User: A loop tyrosine stands out at this site on a glutathione-dependent peroxiredoxin from Alphaproteobacteria, with a nanobody's CDR2 and CDR3 meeting around it.

The target is: MVEIIKAGDSLPDVAVKAIVKDEIKDIKLSLLFADHSLMHPKNKKIVLFSVPGAFTPTCSAKHLPGFLTYASAFKEKKIDDIVCLSVNDPFVMKAWCDANKAGNDIIFIADGNATLSKSIGLTFDGSMYSLGERSQRFAMVLDGLKVEKLFVEKPGVFDVSSAQKVLASLV

The starting nanobody is: QLQLVESGGGLVQAGGSMRLSCAASGSISNYGMGWHRQAPGKQRELVAAILGSIIHYDDSVKGRFTISRDNTKNTVYLQMNSLKVEDTAVYYCARTDEDFGEPAYWGQGTQVTVSS

Computed backbone of the complex, before any changes:
């Protein structure tokens, strides 16, 4: 049984396909979530949100637009990057990023094999909608790989993982 | 609060047809909508679901039932053809709170009785 991640745990340092400033990269999370402009890399402060799928209704109408709207407010709260995770291939994620003109504001992780999502125990069975296995809807505040805050939605709900709710948690 | 009201149930002979309607008091456009049924002594089971253009049917009703919706009327339909006695149940309309997951809102149900 895969253990569900909780605040205080660390994300596994897996390699992911990520869209960073419109370029698809193959990169380990430890490298993606660190600031390499210094002689010794420092952990980044990250807000990560996960959606059940690119181009799906709530994800496109509410979840992603919320984080785009509040991107500057997150920077004022010293968040280094906003990251979107979804179980989709990199071609779909790149297209979704482009459709939302999000390339300068959000890093997209294409977790197409569900490797990261499975490893943290936050998947659901989307077979009824022909989605296959997908990530649940959630958000995290991270210090490098360490989970400082975790906001997991109940099935079919969009509330605690919204940009407004995550931003409010950053005092 | 969202209300869902089913109508169109009743008595029908095996082999017959019936159309159920579910009127919602609010928007259904971006939500998962579905029909479930509960036969006497059995658990409630999913019959059909629709989210956007994506439709799912239980294997027992494939080819016989058709789910559809009219977003301008906030109404979901279930066209039931070639009815069998085993289709006898209370039929419930349901909507998710958002697009995916388990239903959050339920109607009161409408009885469908298929006689031999």
């Amino acid at each position: 049984m895969v253990e569900i991640i909780k605040a205080g745990d660390s994300l596994p340092d897996v390699a992911v396909k990520a869209i960073v400033k419109d370029e698809i990269k193959d990169i380990k999370l430890s490298l993606l979530f660190a600031d390499h402009s210094l002689m010794h890399p420092k952990n980044k402060k990250i807000v990560l949100f996960s959606v059940p799928g690119a181009f799906t209704p709530t994800c496109s109408a509410k979840h992603l637009p919320g984080f785009l709207t509040y991107a500057s407010a997150f920077k004022e709260k010293k968040i280094d990057d906003i990251v979107c995770l979804s179980v989709n291939d990199p071609f779909v994620m790149k297209a979704w990023c482009d459709a939302n003109k999000a390339g300068n504001d959000i890093i997209f992780i294409a977790d197409g094999n569900a490797t990261l999502s499975k490893s943290i125990g936050l998947t659901f069975d989307g077979s009824m909608y022909s989605l296959g296995e997908r990530s649940q809807r959630f958000a995290m505040v991270l210090d490098g790989l360490k989970v400082e805050k975790l906001f997991v939605e109940k099935p079919g709900v969009f509330d605690v993982s919204s940009a407004q709710k995550v931003l409010a948690s950053l005092v | 609060q969202l209300q869902l009201v089913e109508s169109g149930g009743g008595l029908v002979q095996a082999g017959g047809s019936m159309r159920l309607s579910c009127a919602a008091s609010g928007s259904i456009s971006n939500y998962g909508m579905g029909w479930h049924r509960q036969a006497p002594g059995k658990q409630r089971e999913l019959v059909a679901a629709i989210l956007g253009s994506i439709i799912h049917y239980d294997d027992s009703v494939k080819g016989r039932f058709t789910i559809s919706r009219d977003n301008t009327k906030n109404t979901v339909y279930l066209q039931m053809n070639s009815l069998k006695v085993e289709d006898t149940a209370v039929y419930y309309c349901a909507r998710t709170d958002e697009d995916f997951g388990e239903p959050a809102y339920w109607g009161q149900g409408t009885q469908v009785t298929v006689s031999s």

How do they fit together?

Expert: Every structure and outcome here is computed, and none has experimental confirmation. Numbering is sequential along each chain and follows no antibody scheme.

The tyrosine is target Y129, and binder L51, I54 and F100 lie against it. Its neighbour M128 meets binder L46, A49 and H56. CDR3 supplies the polar contacts: binder E98 and D99 both hydrogen-bond to target T58 and form salt bridges with K62 and R137, respectively. This nanobody is the first working design, and each mutant is compared with the working design it comes from.

User: Would ordering F100L give me a better binder than I have now?

Expert: No, a worse binder is predicted. In CDR3, the F100 ring rests among target P52, T56, F124, Y129 and L131, while its backbone hydrogen-bonds to that of G156. With leucine, the nanobody has no reliable placement. In this sequence, the smaller side chain may fill that largely hydrophobic patch too loosely.

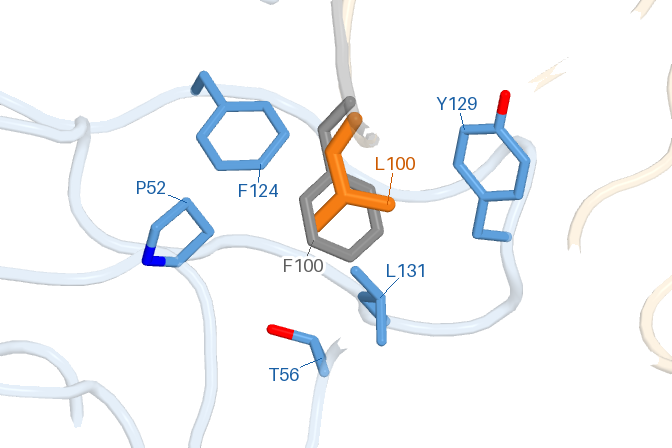
F100L, with the old side chain in gray, the new one in orange, and target P52, T56, F124, Y129 and L131 in blue. The close-ups each come from a single predicted structure, whose polar contacts are dashed; some don't hold up in repeat predictions, and the text doesn't count them.

User: True or false: the D97S mutant binds less tightly than the working design.

Expert: False; predicted binding is roughly equal. Aspartate and serine both lean on target V157 from this CDR3 position, which suggests that the negative charge adds little. The working design stays as it is.

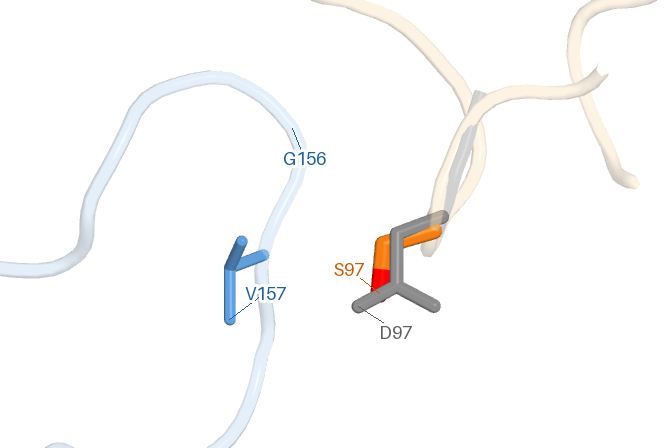
D97S beside target G156 and V157.

User: How would you describe the impact of D99H on binding?

Expert: Strongly negative, according to the prediction. Binder D99 sits against target P57 and T58, hydrogen-bonds to both the backbone and side chain of T58, and pairs with R137. The histidine mutant cannot be placed with confidence. A bulkier, mostly neutral ring is probably a poor substitute for the carboxylate.

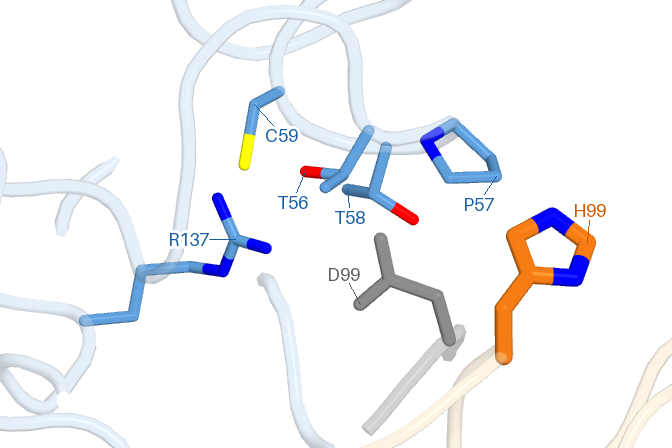
D99H with target T56, P57, T58, C59 and R137.

User: If you tried H56G, what outcome for binding would you anticipate?

Expert: A decline is expected. H56 in CDR2 lies against target M128, and the glycine mutant's position on the target is uncertain. Glycine leaves no side chain to cover the methionine and may also loosen the local backbone.

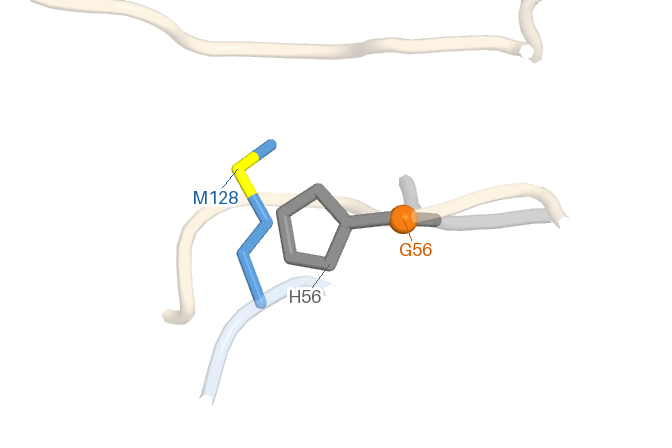
H56G next to target M128.

User: Up, down, or flat: binding after D97K?

Expert: Up, in the prediction, so D97K enters the working design. Where aspartate rests on target V157, lysine only grazes G156, and binder F100 loses its backbone hydrogen bond to G156. These contacts do not explain the gain. One possibility is that a positive charge eases repulsion within an acidic CDR3.

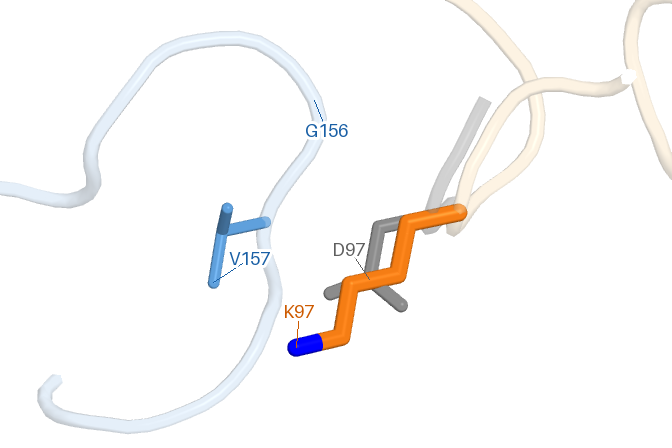
D97K beside target G156 and V157.

User: Would the G101S mutant bind less well than the working design?

Expert: Yes, it is predicted to bind less well. G101 in CDR3 just brushes target G156. Serine contacts T58, hydrogen-bonds to R137 and makes backbone hydrogen bonds with V157 and F158, but the nanobody sits differently on the target. The new bonds thus belong to another arrangement, apparently a less favorable one.

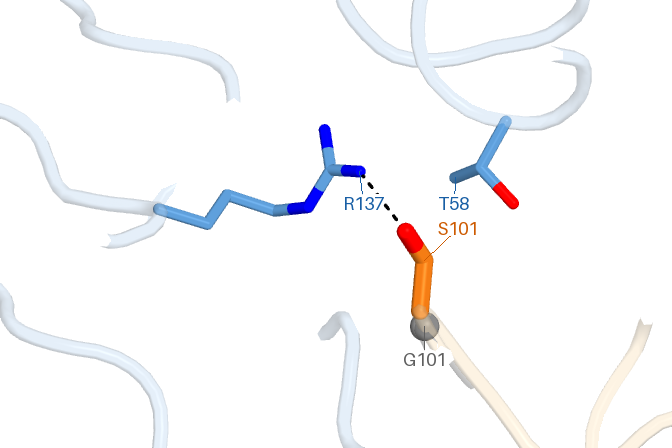
G101S with target T58 and R137, the old binder laid onto the new pose.

User: With K97 in place, would ordering F100L give me a better binder?

Expert: Yes, this time a better binder is predicted, and the edit is kept. Leucine retains target P52, Y129 and L131 while giving up T56 and F124, and binder A49 gains contact with Y129. Only D97K separates this mutant from the earlier F100L, so the effect depends on position 97. With the backbone bond to G156 already gone, the loop may be freer to seat a smaller side chain.

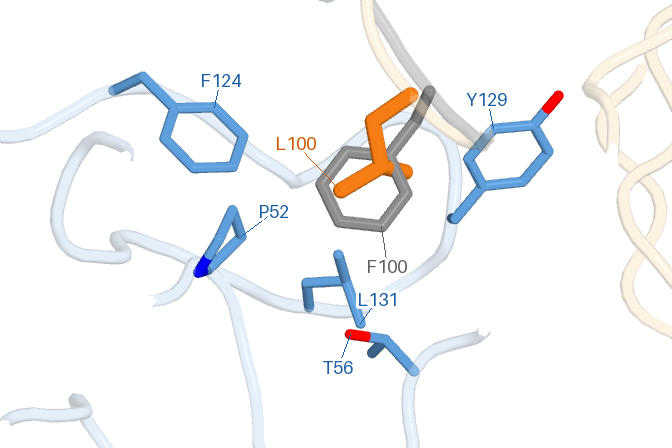
F100L among target P52, T56, F124, Y129 and L131.

User: True or false: D99H, made in this working design, weakens binding.

Expert: True, modelled binding is far weaker. Here D99 touches target P57 and holds T58 through side-chain and backbone hydrogen bonds, while histidine again yields no dependable pose. This working design shows no D99 salt bridge to R137, so the fit around T58 seems important in itself.

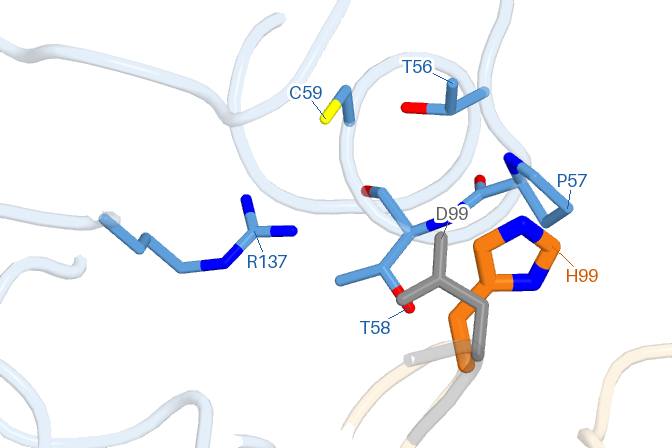
D99H laid onto the earlier design's pose, near target P57, T58 and R137.

User: What impact would I50V have on binding?

Expert: A negative one is predicted. Both isoleucine and valine make only glancing contact with target Y129 from CDR2, but the backbone of binder D99 loses its hydrogen bond to T58. Trimming this side chain may alter the nanobody's own packing and shift CDR3 indirectly.

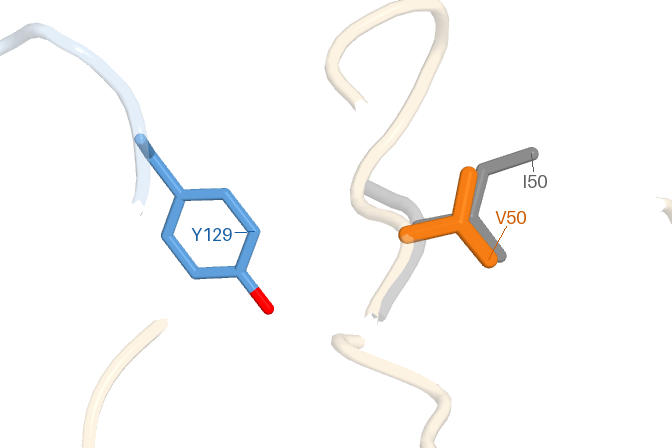
I50V near target Y129.

User: What would you anticipate from G101N?

Expert: A large decline in computed binding. Glycine hardly reaches target G156, yet with asparagine there is no trustworthy placement. Together with the serine result, this suggests that the loop needs glycine's small size or backbone freedom here.

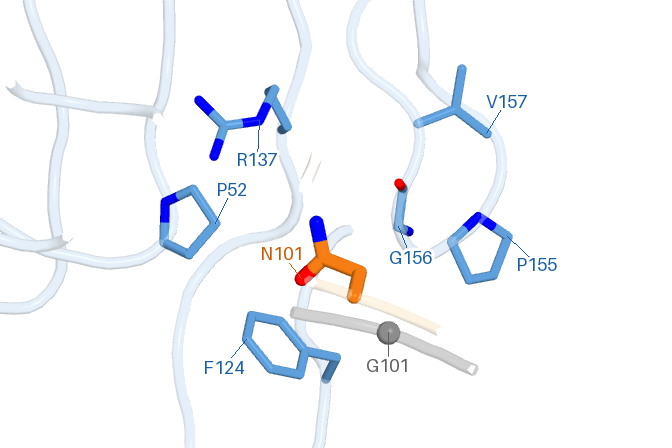
G101N laid onto the earlier design's pose, with target P52, F124, R137, P155, G156 and V157.

User: Does binding go up, go down or stay flat after L51R?

Expert: Sharply down, as modelled. L51 in CDR2 presses on target Y129, whereas the arginine mutant finds no clear seat. A long, charged side chain probably cannot reproduce leucine's compact hydrophobic fit against the ring.

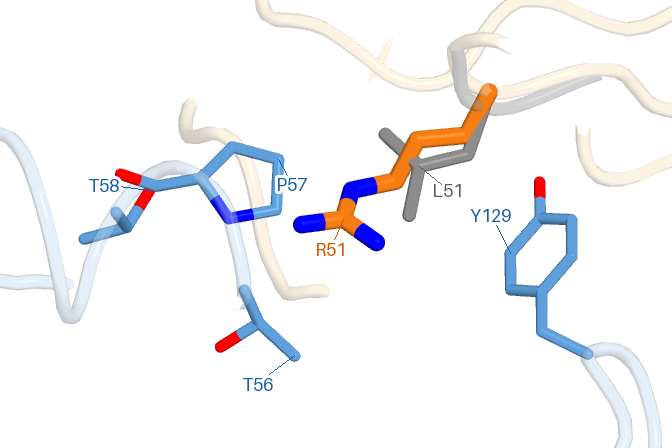
L51R laid onto the earlier design's pose, with target T56, P57, T58 and Y129.

User: Would the G32L mutant bind less well than the working design?

Expert: Yes, far less well in the prediction. G32 in CDR1 skims target Y129, and leucine leaves the binding arrangement unresolved. Although leucine often suits an aromatic neighbour, there may simply be no room for it here.

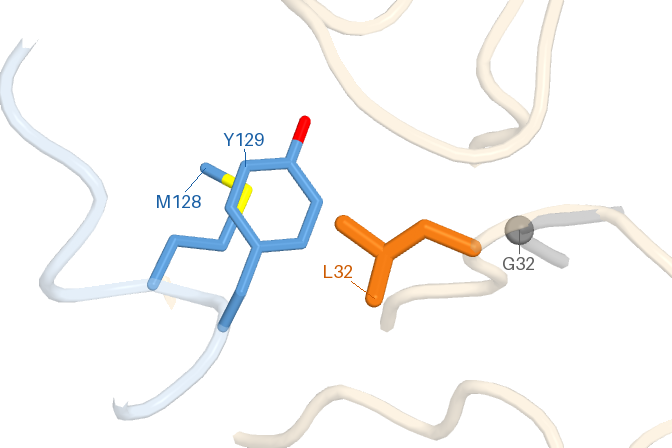
G32L beside target M128 and Y129.

User: Would ordering D99N get me a better binder?

Expert: No, a much worse one is expected. Aspartate nestles against target P57 and hydrogen-bonds with T58, while the asparagine mutant has no convincing pose. The side chains are nearly the same size, but the amide removes the charge and replaces an acceptor oxygen with a donor group. That points to a need for the carboxylate itself.

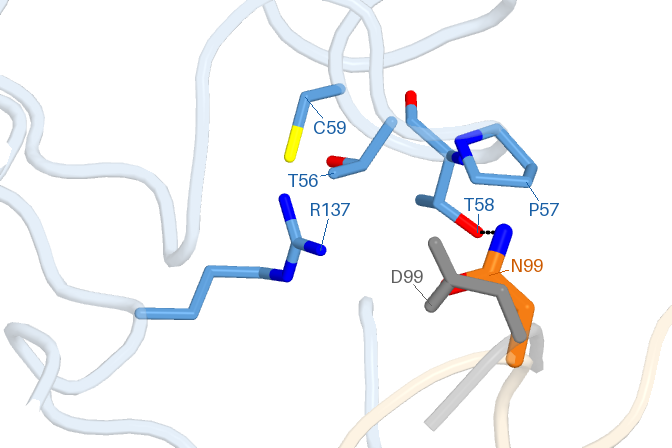
D99N with target T56, P57, T58, C59 and R137.

User: True or false: the E102P mutant binds less tightly than the working design.

Expert: False; it is predicted to bind more tightly and becomes the working design. E102 in CDR3 has no consistent contact with the target, whereas proline settles against target P155. The gain may come from that nonpolar contact, from a stiffer loop, or from shedding an unused charge.

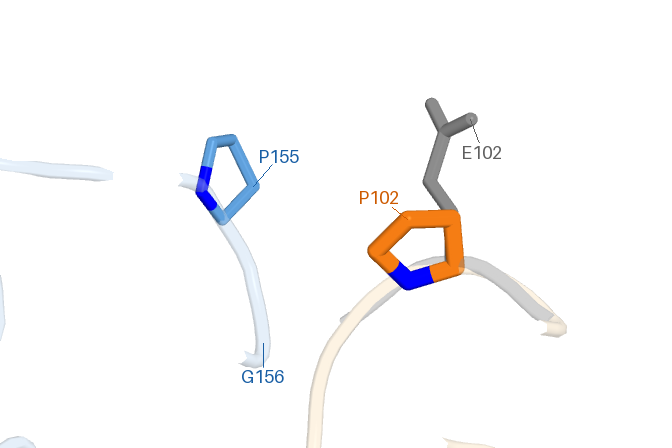
E102P next to target P155 and G156.

User: How would you describe the effect of I54R?

Expert: Strongly negative for predicted binding. I54 in CDR2 lies on target Y129. Arginine instead touches L131 and hydrogen-bonds to the S130 backbone, but comes close to target R134. Elsewhere, binder L51 reaches target P57, and binder I55 and D99 gain hydrogen bonds to S130 and T56, respectively. Repulsion between the arginines and the lost tyrosine contact plausibly outweigh these additions.

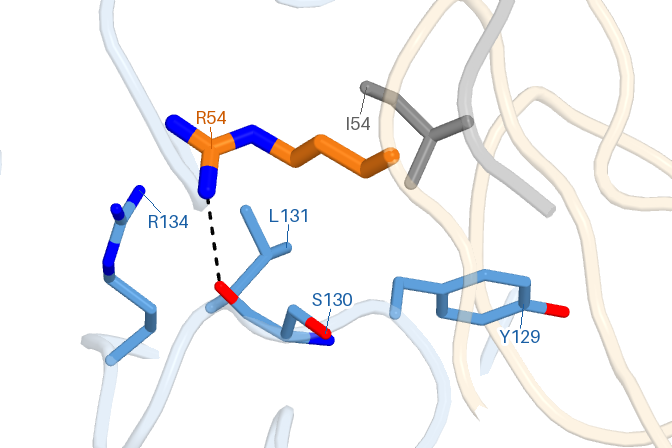
I54R with target Y129, S130, L131 and R134.

User: If you tried K97T, what would you expect for binding?

Expert: A steep predicted decline. K97 only brushes target G156 and V157, yet the threonine mutant cannot be placed reliably. Such light contacts do not account for the drop. Since lysine also outranks aspartate, which serine roughly matches, its charge or long, flexible chain may help CDR3 take a suitable shape.

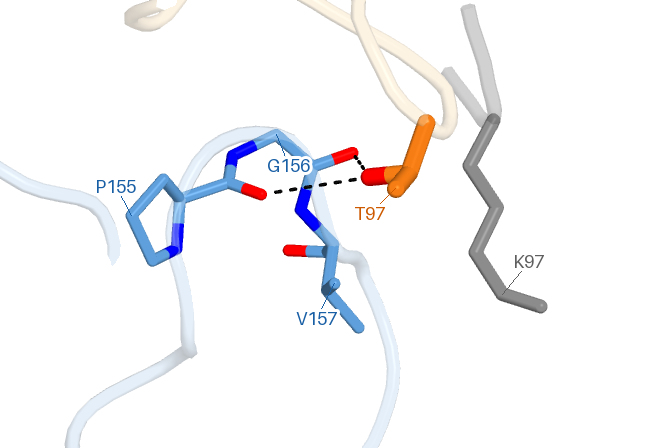
K97T beside target P155, G156 and V157.

User: Up, down, or flat: binding after D99A?

Expert: Far down, by the prediction. Alanine keeps the contact with target P57 and the hydrogen bond from its own backbone to T58. It loses aspartate's packing and side-chain hydrogen bonds with T58, along with the R137 salt bridge present in this working design. As with histidine and asparagine, the missing carboxylate is the likely cause.

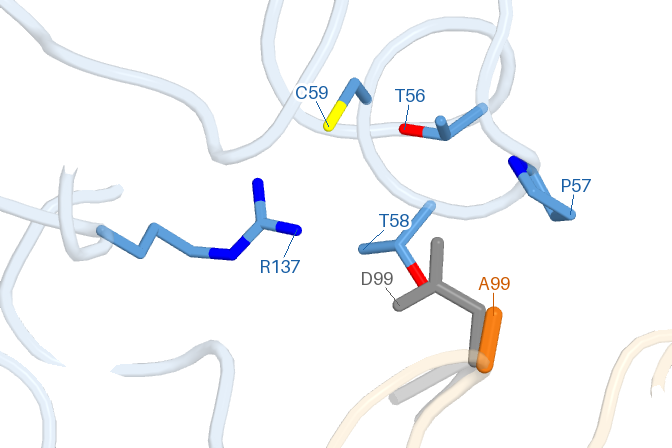
D99A with target T56, P57, T58, C59 and R137.

User: Would the L51I mutant bind less well than the working design?

Expert: Yes, computed binding is much weaker. Isoleucine still meets target Y129, as leucine does, but binder L100 loses contact with target L131. Branching closer to the backbone may disturb how CDR2 and CDR3 fit together around the tyrosine, so hydrophobicity alone seems insufficient.

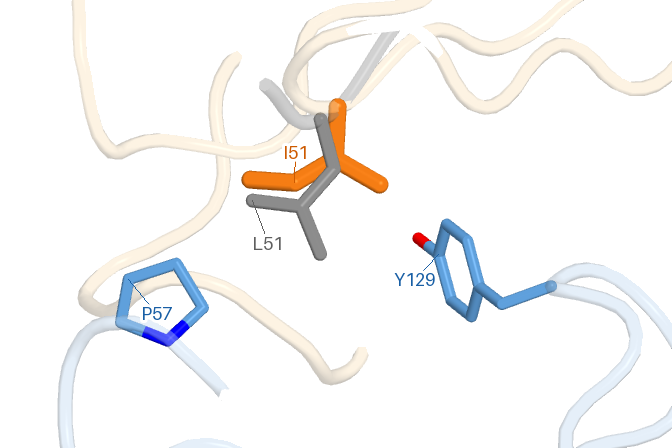
L51I near target P57 and Y129.

User: Which design ranks best overall?

Expert: The one carrying D97K, F100L and E102P, which has a confidently modelled interface and is predicted to bind far better than the start.

Its sequence is: QLQLVESGGGLVQAGGSMRLSCAASGSISNYGMGWHRQAPGKQRELVAAILGSIIHYDDSVKGRFTISRDNTKNTVYLQMNSLKVEDTAVYYCARTKEDLGPPAYWGQGTQVTVSS

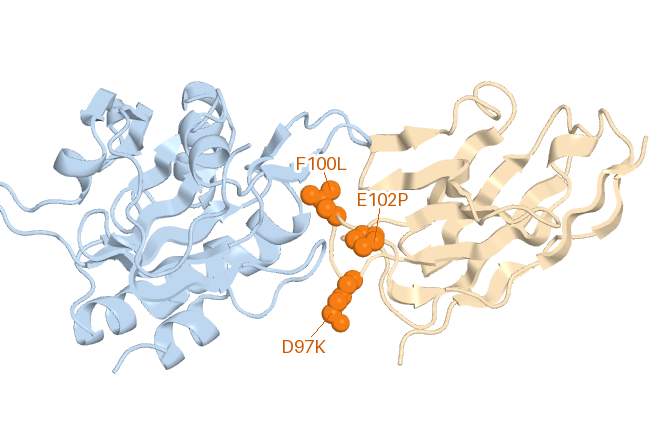
The whole final complex, with the target in pale blue, the binder in pale orange, and the side chains changed by D97K, F100L and E102P as orange spheres.

User: What does this target want from a binder?

Expert: The predictions favor an acidic anchor beside a closely fitted hydrophobic patch. Binder D99 is the anchor, engaging target T58 and R137, and histidine, asparagine and alanine all fall far short of it. Binder E98 adds bonds to T58 and K62, though no mutant tests it.

Around target Y129, the favored binder residues are leucine at 51 and isoleucine at 54, with H56 covering target M128. Binder position 100 offers a hydrophobic side chain to target P52, Y129 and L131: phenylalanine does better alongside D97, and leucine alongside K97. At the edge of the interface, the predictions prefer lysine at 97 and proline at 102, the latter against target P155.

They argue against enlarging binder G32 or G101, stripping the side chain from H56, or putting arginine at 51 or 54. Even the conservative edits I50V and L51I lower predicted binding, and extra hydrogen bonds are no assurance of a gain when they come with a shifted pose or a nearby like charge.